# A nanobody against Trichinella major sperm protein

The target is the major sperm protein of Trichinella: MPKPIPSELKTSPAERIVFNGPFEEKKNYPFSIINNGKEKIAYMIKLSNEMRTMCEPSHGVLDPGEKIWIRVHLEEFKPTVENTQPNTLTIEYCFPPEGSDKNFNPSWFRLNVIIRRKHVALEFNA

The starting nanobody, numbered sequentially rather than by an antibody scheme: QVQLQESGGGLVQPGGSLRLSCAASGFVFELSGMNWVRQAPEKGLEWVSAITSSGDRTYYKDSVKGRFTVSRDNAKNTLYLQMNSLKPEDAAQYYCAKGFEPSESRFKYRGQGTQVTVSS

Predicted complex (target, then binder):
């Protein structure tokens, strides 16, 4: 039977991504995720400010040992004290159903499965 | 491929109400923020409203705030816009649009639109 809890997903950087100003032009920041476990996982990425940030890719399936790069895209904006408070990037991940292929299905996260979360802060240095 | 189809437009008198729907397919709807935009004749696209992928936050252009309500049903892959207290200046072709796409023009992925006409 598959294990009830996936191994901890690792990211690089581990805790935060910092966007440096000026912010009058679009930016992107690549970061990596790796499945250090022995079984494939499904992941999806949630962003606390979807009006300003986007991840590419935002979801997928990782085989054991697979490392991929994800770009965090940032729209241009005029910074204020309020809108430069940190945002959060959250990677949710779980075991997909046994025998599934790499075609991501969001319903997998609504099954009776354990969902783990990895948080990465998005900080803005104006 | 991304497909969006708007419906629910029509002719209404000032002060009336309409509810727009947008059927979505070809992408993971529940992971995408969505927008409503509109275009009056000989004008550019005007952003109207946005909603997060989960629906937990909504955003509105100041001129429609309090009158329009955006919502979504992720199980049905459908986006909605409830429009109340309609004014003549709200008359436009309304489009739903897939959220921010970093490699594409803003609001590139939108449907054919649905016409809202406000007149006596």
């Amino acid at each position: 039977m598959p294990k009830p809890i996936p191994s901890e997903l690792k990211t690089s950087p581990a805790e935060r991504i910092v966007f440096n100003g000026p912010f009058e032009e679009k930016k992107n920041y690549p970061f990596s995720i790796i499945n250090n476990g022995k079984e494939k996982i499904a992941y999806m990425i949630k962003l606390s400010n979807e009006m300003r940030t986007m991840c590419e890719p935002s979801h997928g399936v990782l085989d054991p040992g697979e490392k991929i790069w994800i770009r965090v895209h940032l729209e241009e904006f005029k910074p204020t004290v309020e809108n430069t408070q940190p945002n959060t990037l959250t990677i949710e991940y779980c075991f997909p159903p046994e025998g599934s292929d790499k075609n991501f299905n969001p319903s997998w996260f609504r099954l009776n499965v354990i969902i783990r979360r990895k948080h990465v802060a998005l900080e803005f240095n104006a | 491929q991304v497909q969006l189809q708007e419906s629910g437009g029509g002719l209404v008198q000032p002060g009336g109400s309409l509810r727009l729907s947008c059927a979505a397919s070809g992408f993971v709807f529940e992971l995408s923020g969505m927008n409503w935009v509109r275009q009056a004749p000989e004008k550019g696209l005007e952003w109207v409203s946005a909603i997060t992928s989960s629906g937990d936050r909504t955003y509105y252009k100041d001129s429609v705030k309090g009158r329009f309500t955006v919502s979504r049903d992720n199980a049905k892959n459908t986006l909605y816009l409830q429009m109340n207290s309609l004014k003549p200046e709200d008359a436009a072709q309304y489009y739903c649009a897939k959220g921010f796409e970093p490699s594409e023009s803003r609001f590139k992925y939108r449907g054919q639109g649905t016409q809202v006409t406000v007149s006596s």

Every structure and binding outcome described here is computed rather than measured.

## S53A

Ser53, in the binder's CDR2, hydrogen-bonds to target Glu50 through both backbone and side chain. Variant S53A is predicted to lower affinity. No reliable bound arrangement emerges, so the cause must be inferred: alanine lacks the hydroxyl that serine offers to Glu50. The starting design remains the incumbent, the best design so far and the parent of the next variant.

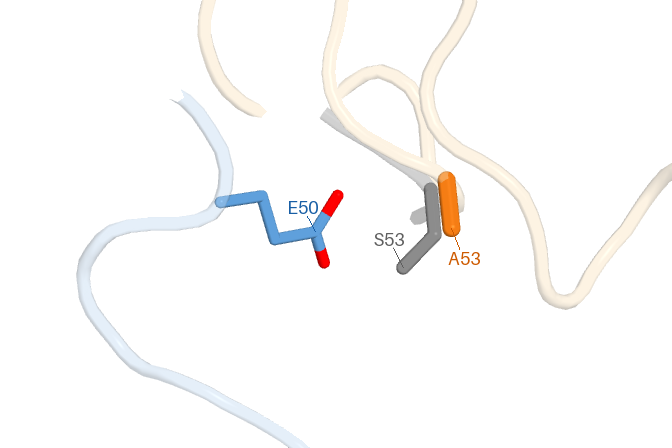
S53A is shown with the old side chain in gray, the new one in orange and target Glu50 in blue. The close-ups each come from a single predicted structure, whose polar contacts are dashed; the text follows the consensus of the predictions, so the two can differ.

## E101A

Glu101 in CDR3 only grazes target Met54. It would seem that E101A leaves predicted affinity where it was, and the mutation is not kept. Ala101 brushes target Thr53, Met54 and Glu75, suggesting that neither side chain contributes much in this setting.

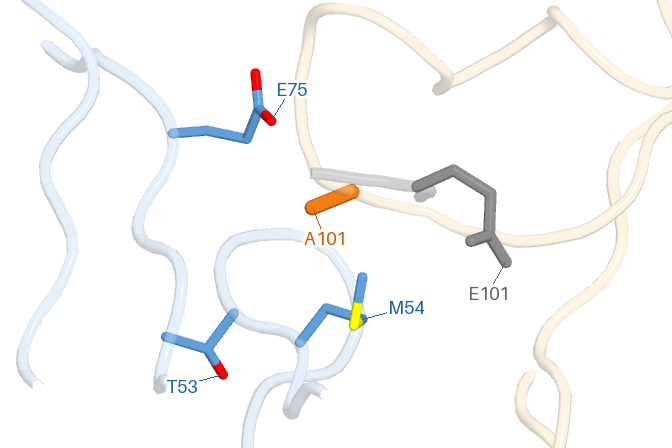
E101A is shown near target Thr53, Met54 and Glu75, with the old binder laid onto the new pose.

## L31K

Leu31 in CDR1 rests against target Met44 and His59. For the L31K variant, modelled affinity falls sharply relative to the incumbent, which stands. The variant cannot be placed on the target with confidence. A likely reason is that lysine brings a charge, costly to strip of water, into a site suited to nonpolar packing.

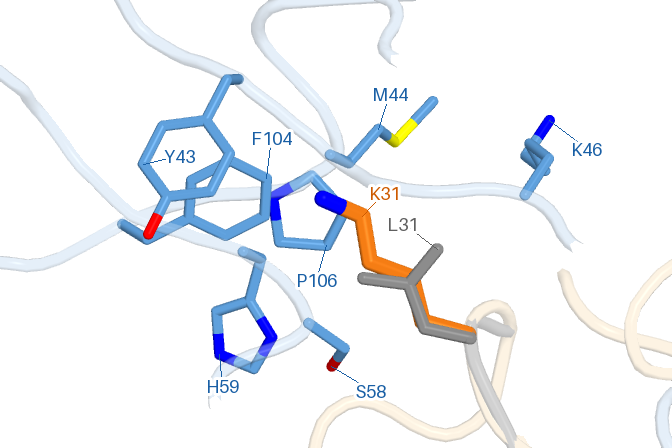
L31K is laid onto the earlier pose among target Tyr43, Met44, Lys46, Ser58, His59, Phe104 and Pro106.

## F100K

Phe100 in CDR3 lies against target Thr53, Met54, His73 and Glu75. With F100K in place, predicted binding stays level, and the incumbent is retained.

Lys100 forms a salt bridge with target Glu75 but approaches the like charge of target Lys26. The pose shifts: binder Val28 gains target Phe104, binder Glu30 trades target Pro106 for Met44, and binder Ala50 and Thr52 lose their packing against target Met51 and Glu50, respectively. Gains and losses plausibly cancel.

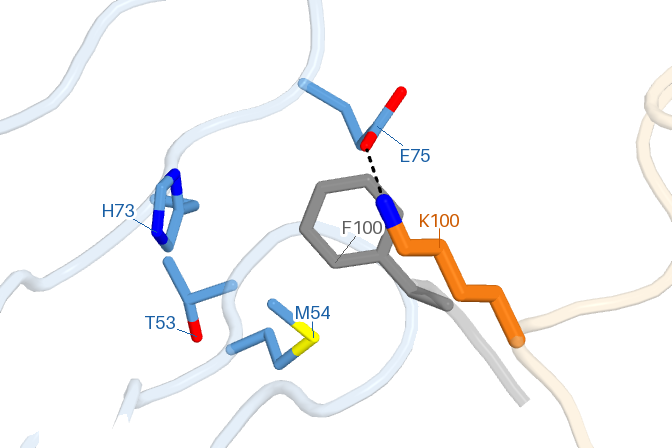
F100K is shown with target Thr53, Met54, His73 and Glu75.

## G33L+P102L

Gly33 in CDR1 scarcely reaches target Glu50, while Pro102 in CDR3 sits against target Met54 and His73. Variant G33L+P102L is predicted to enhance affinity and becomes the incumbent.

Leu33 now packs against target Glu50 and Met51, whereas Leu102 only skims target Glu75. Filling the space beside glycine is an attractive explanation, but removing proline also frees the CDR3 backbone, and the paired change cannot separate these effects.

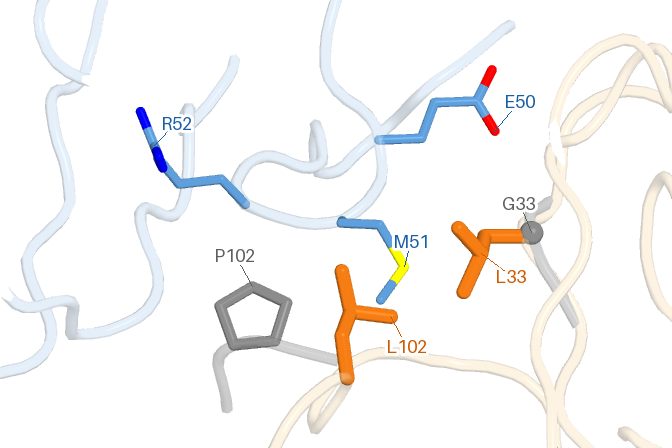
G33L+P102L is shown near target Glu50, Met51 and Arg52, with the old binder laid onto the new pose.

## L33E+S53M

Binder Leu33 covers target Glu50 and Met51, and binder Ser53 hydrogen-bonds to the same glutamate. It would seem that L33E+S53M leaves predicted affinity far lower, so the incumbent stays. No dependable pose is found. Glu33 may repel target Glu50, and Met53 replaces a small hydrogen-bonding side chain with a bulky one; either or both could be responsible.

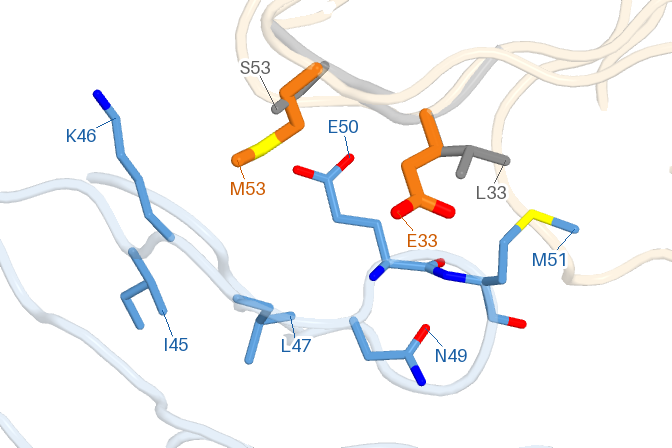
L33E+S53M is laid onto the earlier pose beside target Ile45, Lys46, Leu47, Asn49, Glu50 and Met51.

## L102K

Binder Leu102 makes only glancing contact with target Glu75. For the L102K variant, computed affinity stays level, and leucine is retained. Lys102 forms a salt bridge with target Glu56, but such a pair may repay little more than the cost of desolvating and ordering its partners.

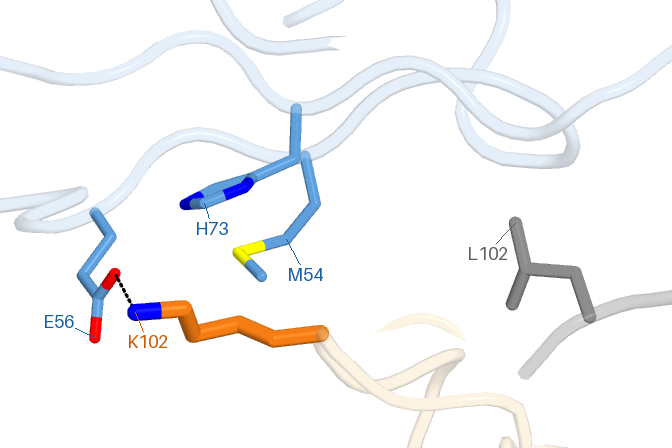
L102K is shown near target Met54, Glu56 and His73, with the old binder laid onto the new pose.

## L102Y

The same Leu102, at the fringe of target Glu75, next becomes tyrosine. With L102Y in place, predicted binding is about the same, and the incumbent holds. Tyr102 merely brushes target Met51, so the ring apparently finds no surface to settle on.

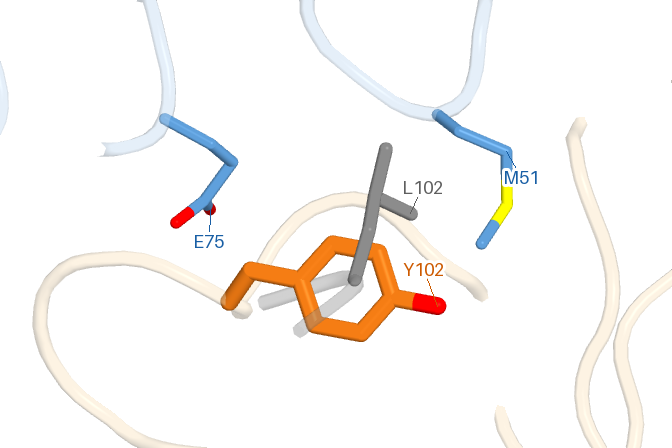
L102Y is shown near target Met51 and Glu75, with the old binder laid onto the new pose.

## V28T

Val28 in CDR1 nestles against target His59, Phe104 and Pro106. Variant V28T is modelled as affinity-lowering and is set aside. Thr28 keeps the contact with Pro106 and hydrogen-bonds to His59, but no longer packs against Phe104. Since valine and threonine are similar in size, this patch probably rewards nonpolar contact more than an added hydrogen bond.

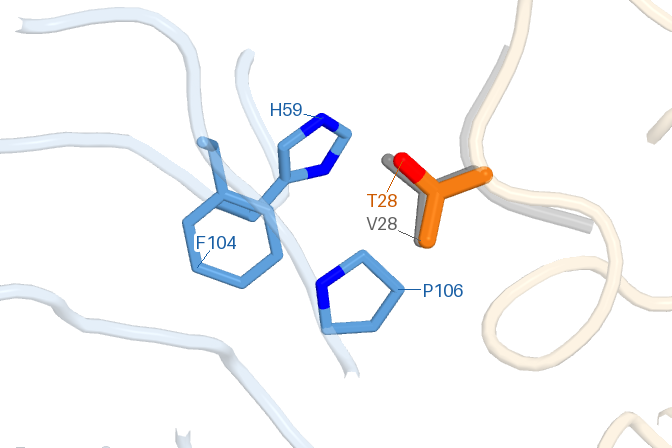
V28T is shown with target His59, Phe104 and Pro106.

## Y59H+L102Y

Binder Tyr59, in CDR2, leans on target Met51, and binder Leu102 grazes target Glu75. It would seem that Y59H+L102Y leaves expected affinity where it was; neither mutation is kept. The binder's new His59 still packs against Met51, while Tyr102 skims target Lys26 and Glu75. As L102Y alone is neutral, histidine appears to be an adequate substitute for the tyrosine ring.

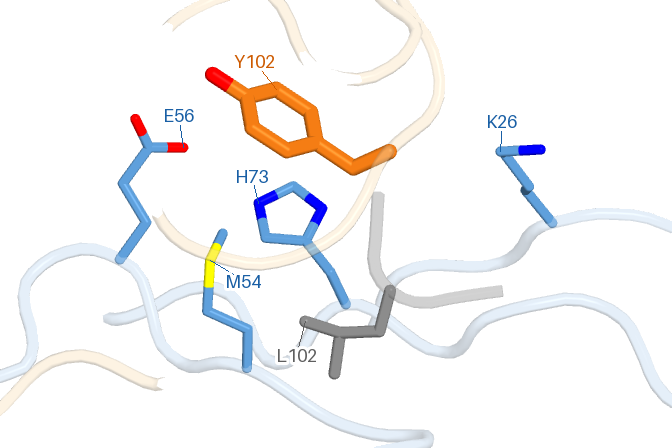
L102Y is shown near target Lys26, Met54, Glu56 and His73, with the old binder laid onto the new pose.

## F100R

In the incumbent, Phe100 rests on target Met54. For the F100R variant, predicted affinity stays level, and phenylalanine remains. Arg100 has only marginal contact with target Met51, Met54 and Glu75. Together with F100K, this suggests that the ring's packing is dispensable.

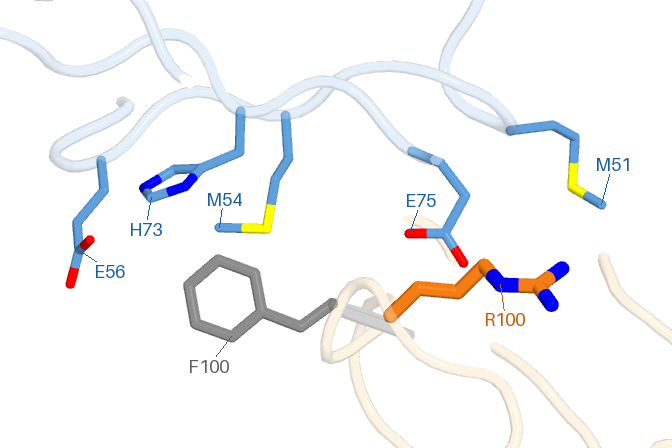
F100R is shown with target Met51, Met54, Glu56, His73 and Glu75.

## G99R+F100M

Binder Gly99 has no persistent target contact, while its neighbor Phe100 lies on target Met54. With G99R+F100M in place, modelled binding holds steady, and the incumbent is unchanged. Arg99 takes up the packing against Met54 as Met100 disengages, so one contact may simply replace another.

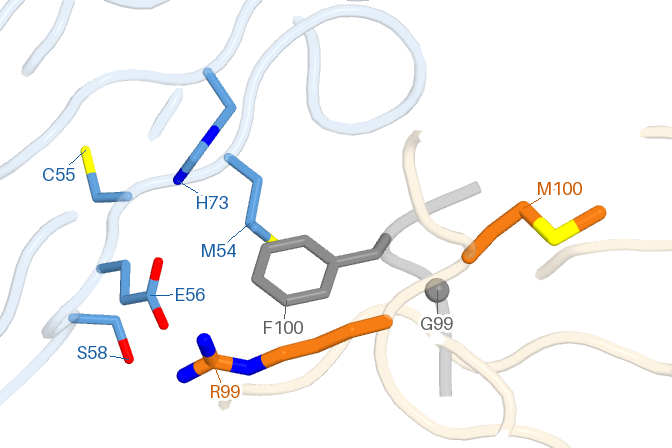
G99R+F100M is shown with target Met54, Cys55, Glu56, Ser58 and His73.

## S53D+S103A

Binder Ser53 hydrogen-bonds to target Glu50, whereas Ser103 in CDR3 has no lasting partner on the target. Variant S53D+S103A is predicted to lower affinity greatly and is discarded.

Asp53 keeps the backbone hydrogen bond and gains a salt bridge with target Lys46, but presses its negative charge against Glu50. Ala103 hardly reaches target Lys26. Repulsion between the carboxylates is the likeliest cause, although neither mutation is tested alone.

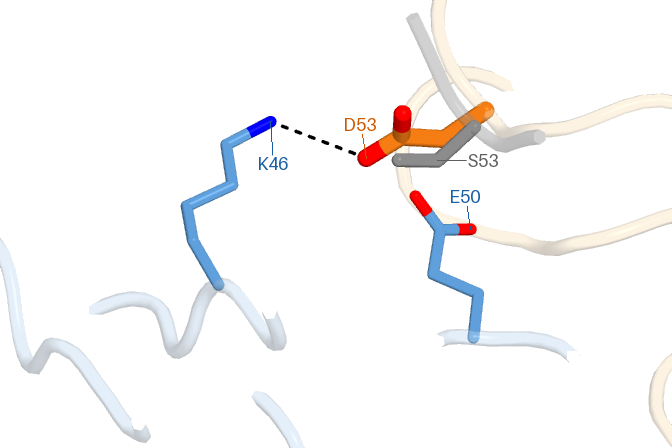
S53D is shown with target Lys46 and Glu50.

## E30Y

Glu30 in CDR1 lies against target Pro106 and forms a salt bridge with target Arg110, both helical residues. It would seem that E30Y leaves computed affinity lower, so glutamate stays. Tyr30 packs against target Met44, Pro106 and Arg110 and hydrogen-bonds to the Pro106 backbone. The broader contact apparently fails to make up for the lost charge pair.

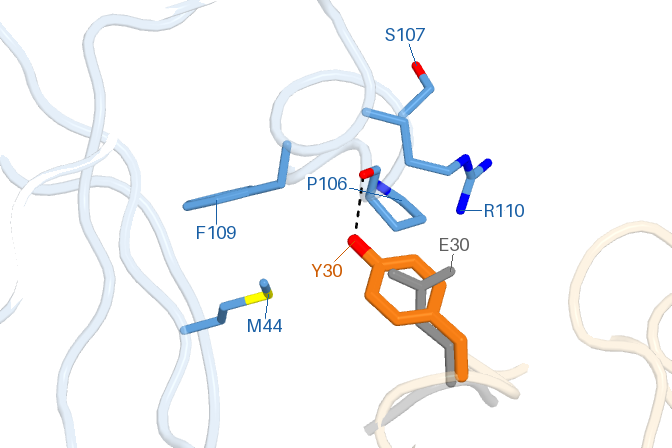
E30Y is shown with target Met44, Pro106, Ser107, Phe109 and Arg110.

## G99I+L102N

Binder Gly99 makes no stable contact with the target, and Leu102 only skims target Glu75. For the G99I+L102N variant, predicted affinity is level with the incumbent, which is retained. Ile99 brushes target Met54 and Asn102 brushes target His73, contacts probably too slight to matter.

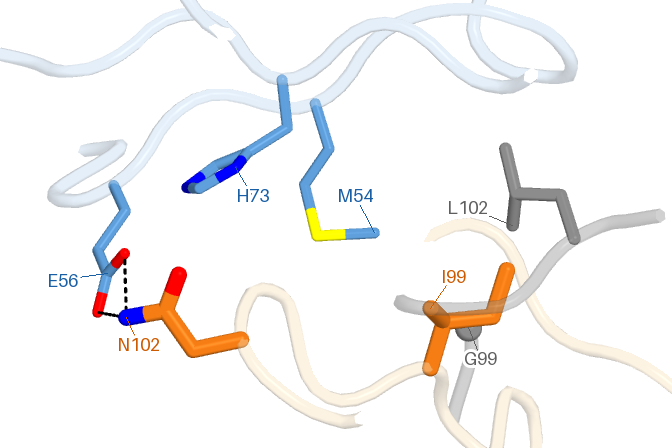
G99I+L102N is shown near target Met54, Glu56 and His73, with the old binder laid onto the new pose.

## Y59L

Binder Tyr59 sets its ring against target Met51. With Y59L in place, predicted binding falls, and tyrosine is kept. Leu59 still packs against Met51, so the contacts alone do not explain the loss. Methionine sulfur often interacts favorably with aromatic rings, which would fit the tolerance of histidine here.

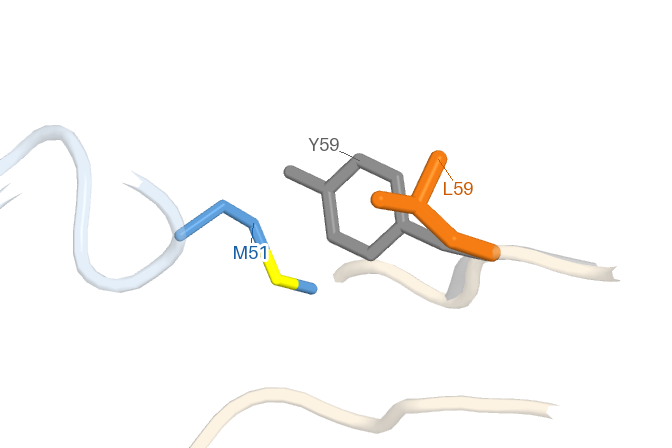
Y59L is shown with target Met51.

## Y59W+E104A

Binder Tyr59 contacts target Met51, while Glu104 in CDR3 has no consistent target contact. Variant Y59W+E104A is modelled as affinity-lowering and is not adopted.

Trp59 keeps the Met51 contact, Ala104 stays unengaged, and binder Leu31 gains packing against target Lys46. None of this accounts for the decline. Tryptophan may be too large for the site, but an effect of E104A cannot be excluded.

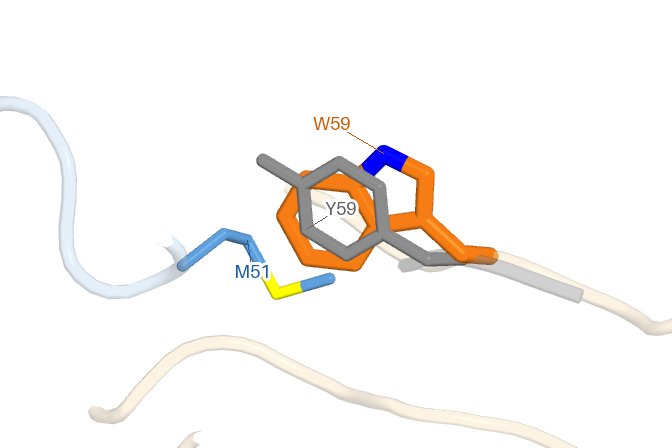
Y59W is shown with target Met51.

## E101A on the G33L+P102L background

In the incumbent, Glu101 lightly touches target Glu75. It would seem that E101A leaves predicted affinity higher, and this variant becomes the incumbent.

Ala101 makes no sustained target contact, so the gain may come from removing a negative charge near Glu75. The same mutation is neutral in the starting design, where Glu101 grazes target Met54 instead. G33L+P102L may have repositioned the loop enough to make the charge a liability.

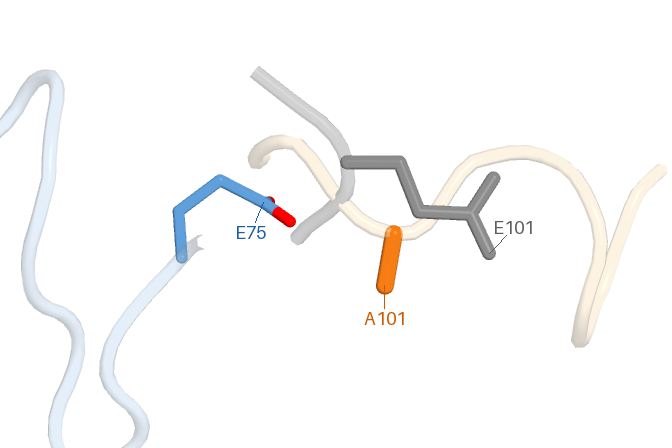
E101A is shown with target Glu75.

## The final design

The best design overall is G33L+E101A+P102L: QVQLQESGGGLVQPGGSLRLSCAASGFVFELSLMNWVRQAPEKGLEWVSAITSSGDRTYYKDSVKGRFTVSRDNAKNTLYLQMNSLKPEDAAQYYCAKGFALSESRFKYRGQGTQVTVSS

Its predicted binding is far better than that of the starting nanobody, although the modelled interface is only moderately confident.

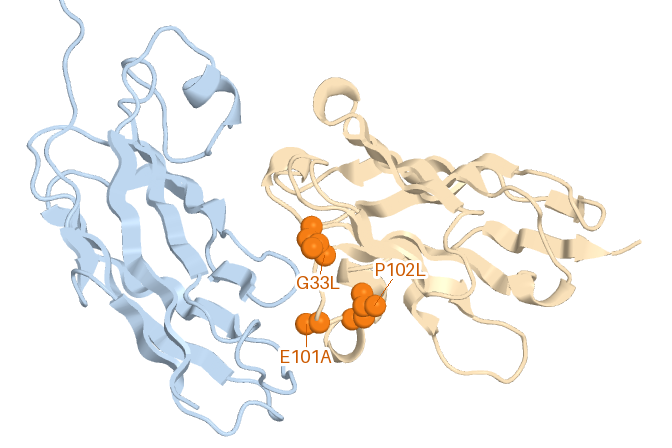
The final complex is shown with the target in pale blue, the binder in pale orange and the side chains that differ from the start as orange spheres.

## What this target wants from a binder

The predictions favor an interface carried by CDR1 and CDR2. In CDR1, they favor nonpolar side chains at positions 28 and 31 against the target patch of Met44, His59, Phe104 and Pro106, with glutamate at 30 to pair with target Arg110. Around the target's Glu50–Met51 loop, they favor a small hydrogen-bonding serine at binder position 53 and a modest aromatic ring, tyrosine or histidine, at 59. Leucine at 33 also suits this loop, though its benefit is seen only together with P102L.

CDR3 is more permissive. Positions 99, 100 and 102 accept varied side chains, and new salt bridges from 100 or 102 bring no predicted gain. At 101, alanine is favored over glutamate once G33L+P102L is present.

The predictions argue against polar or charged groups at binder positions 28 and 31, giving up the salt bridge at 30, replacing Ser53, and leucine or possibly tryptophan at 59. Acidic side chains close to target Glu50 or Glu75 are probably best avoided as well.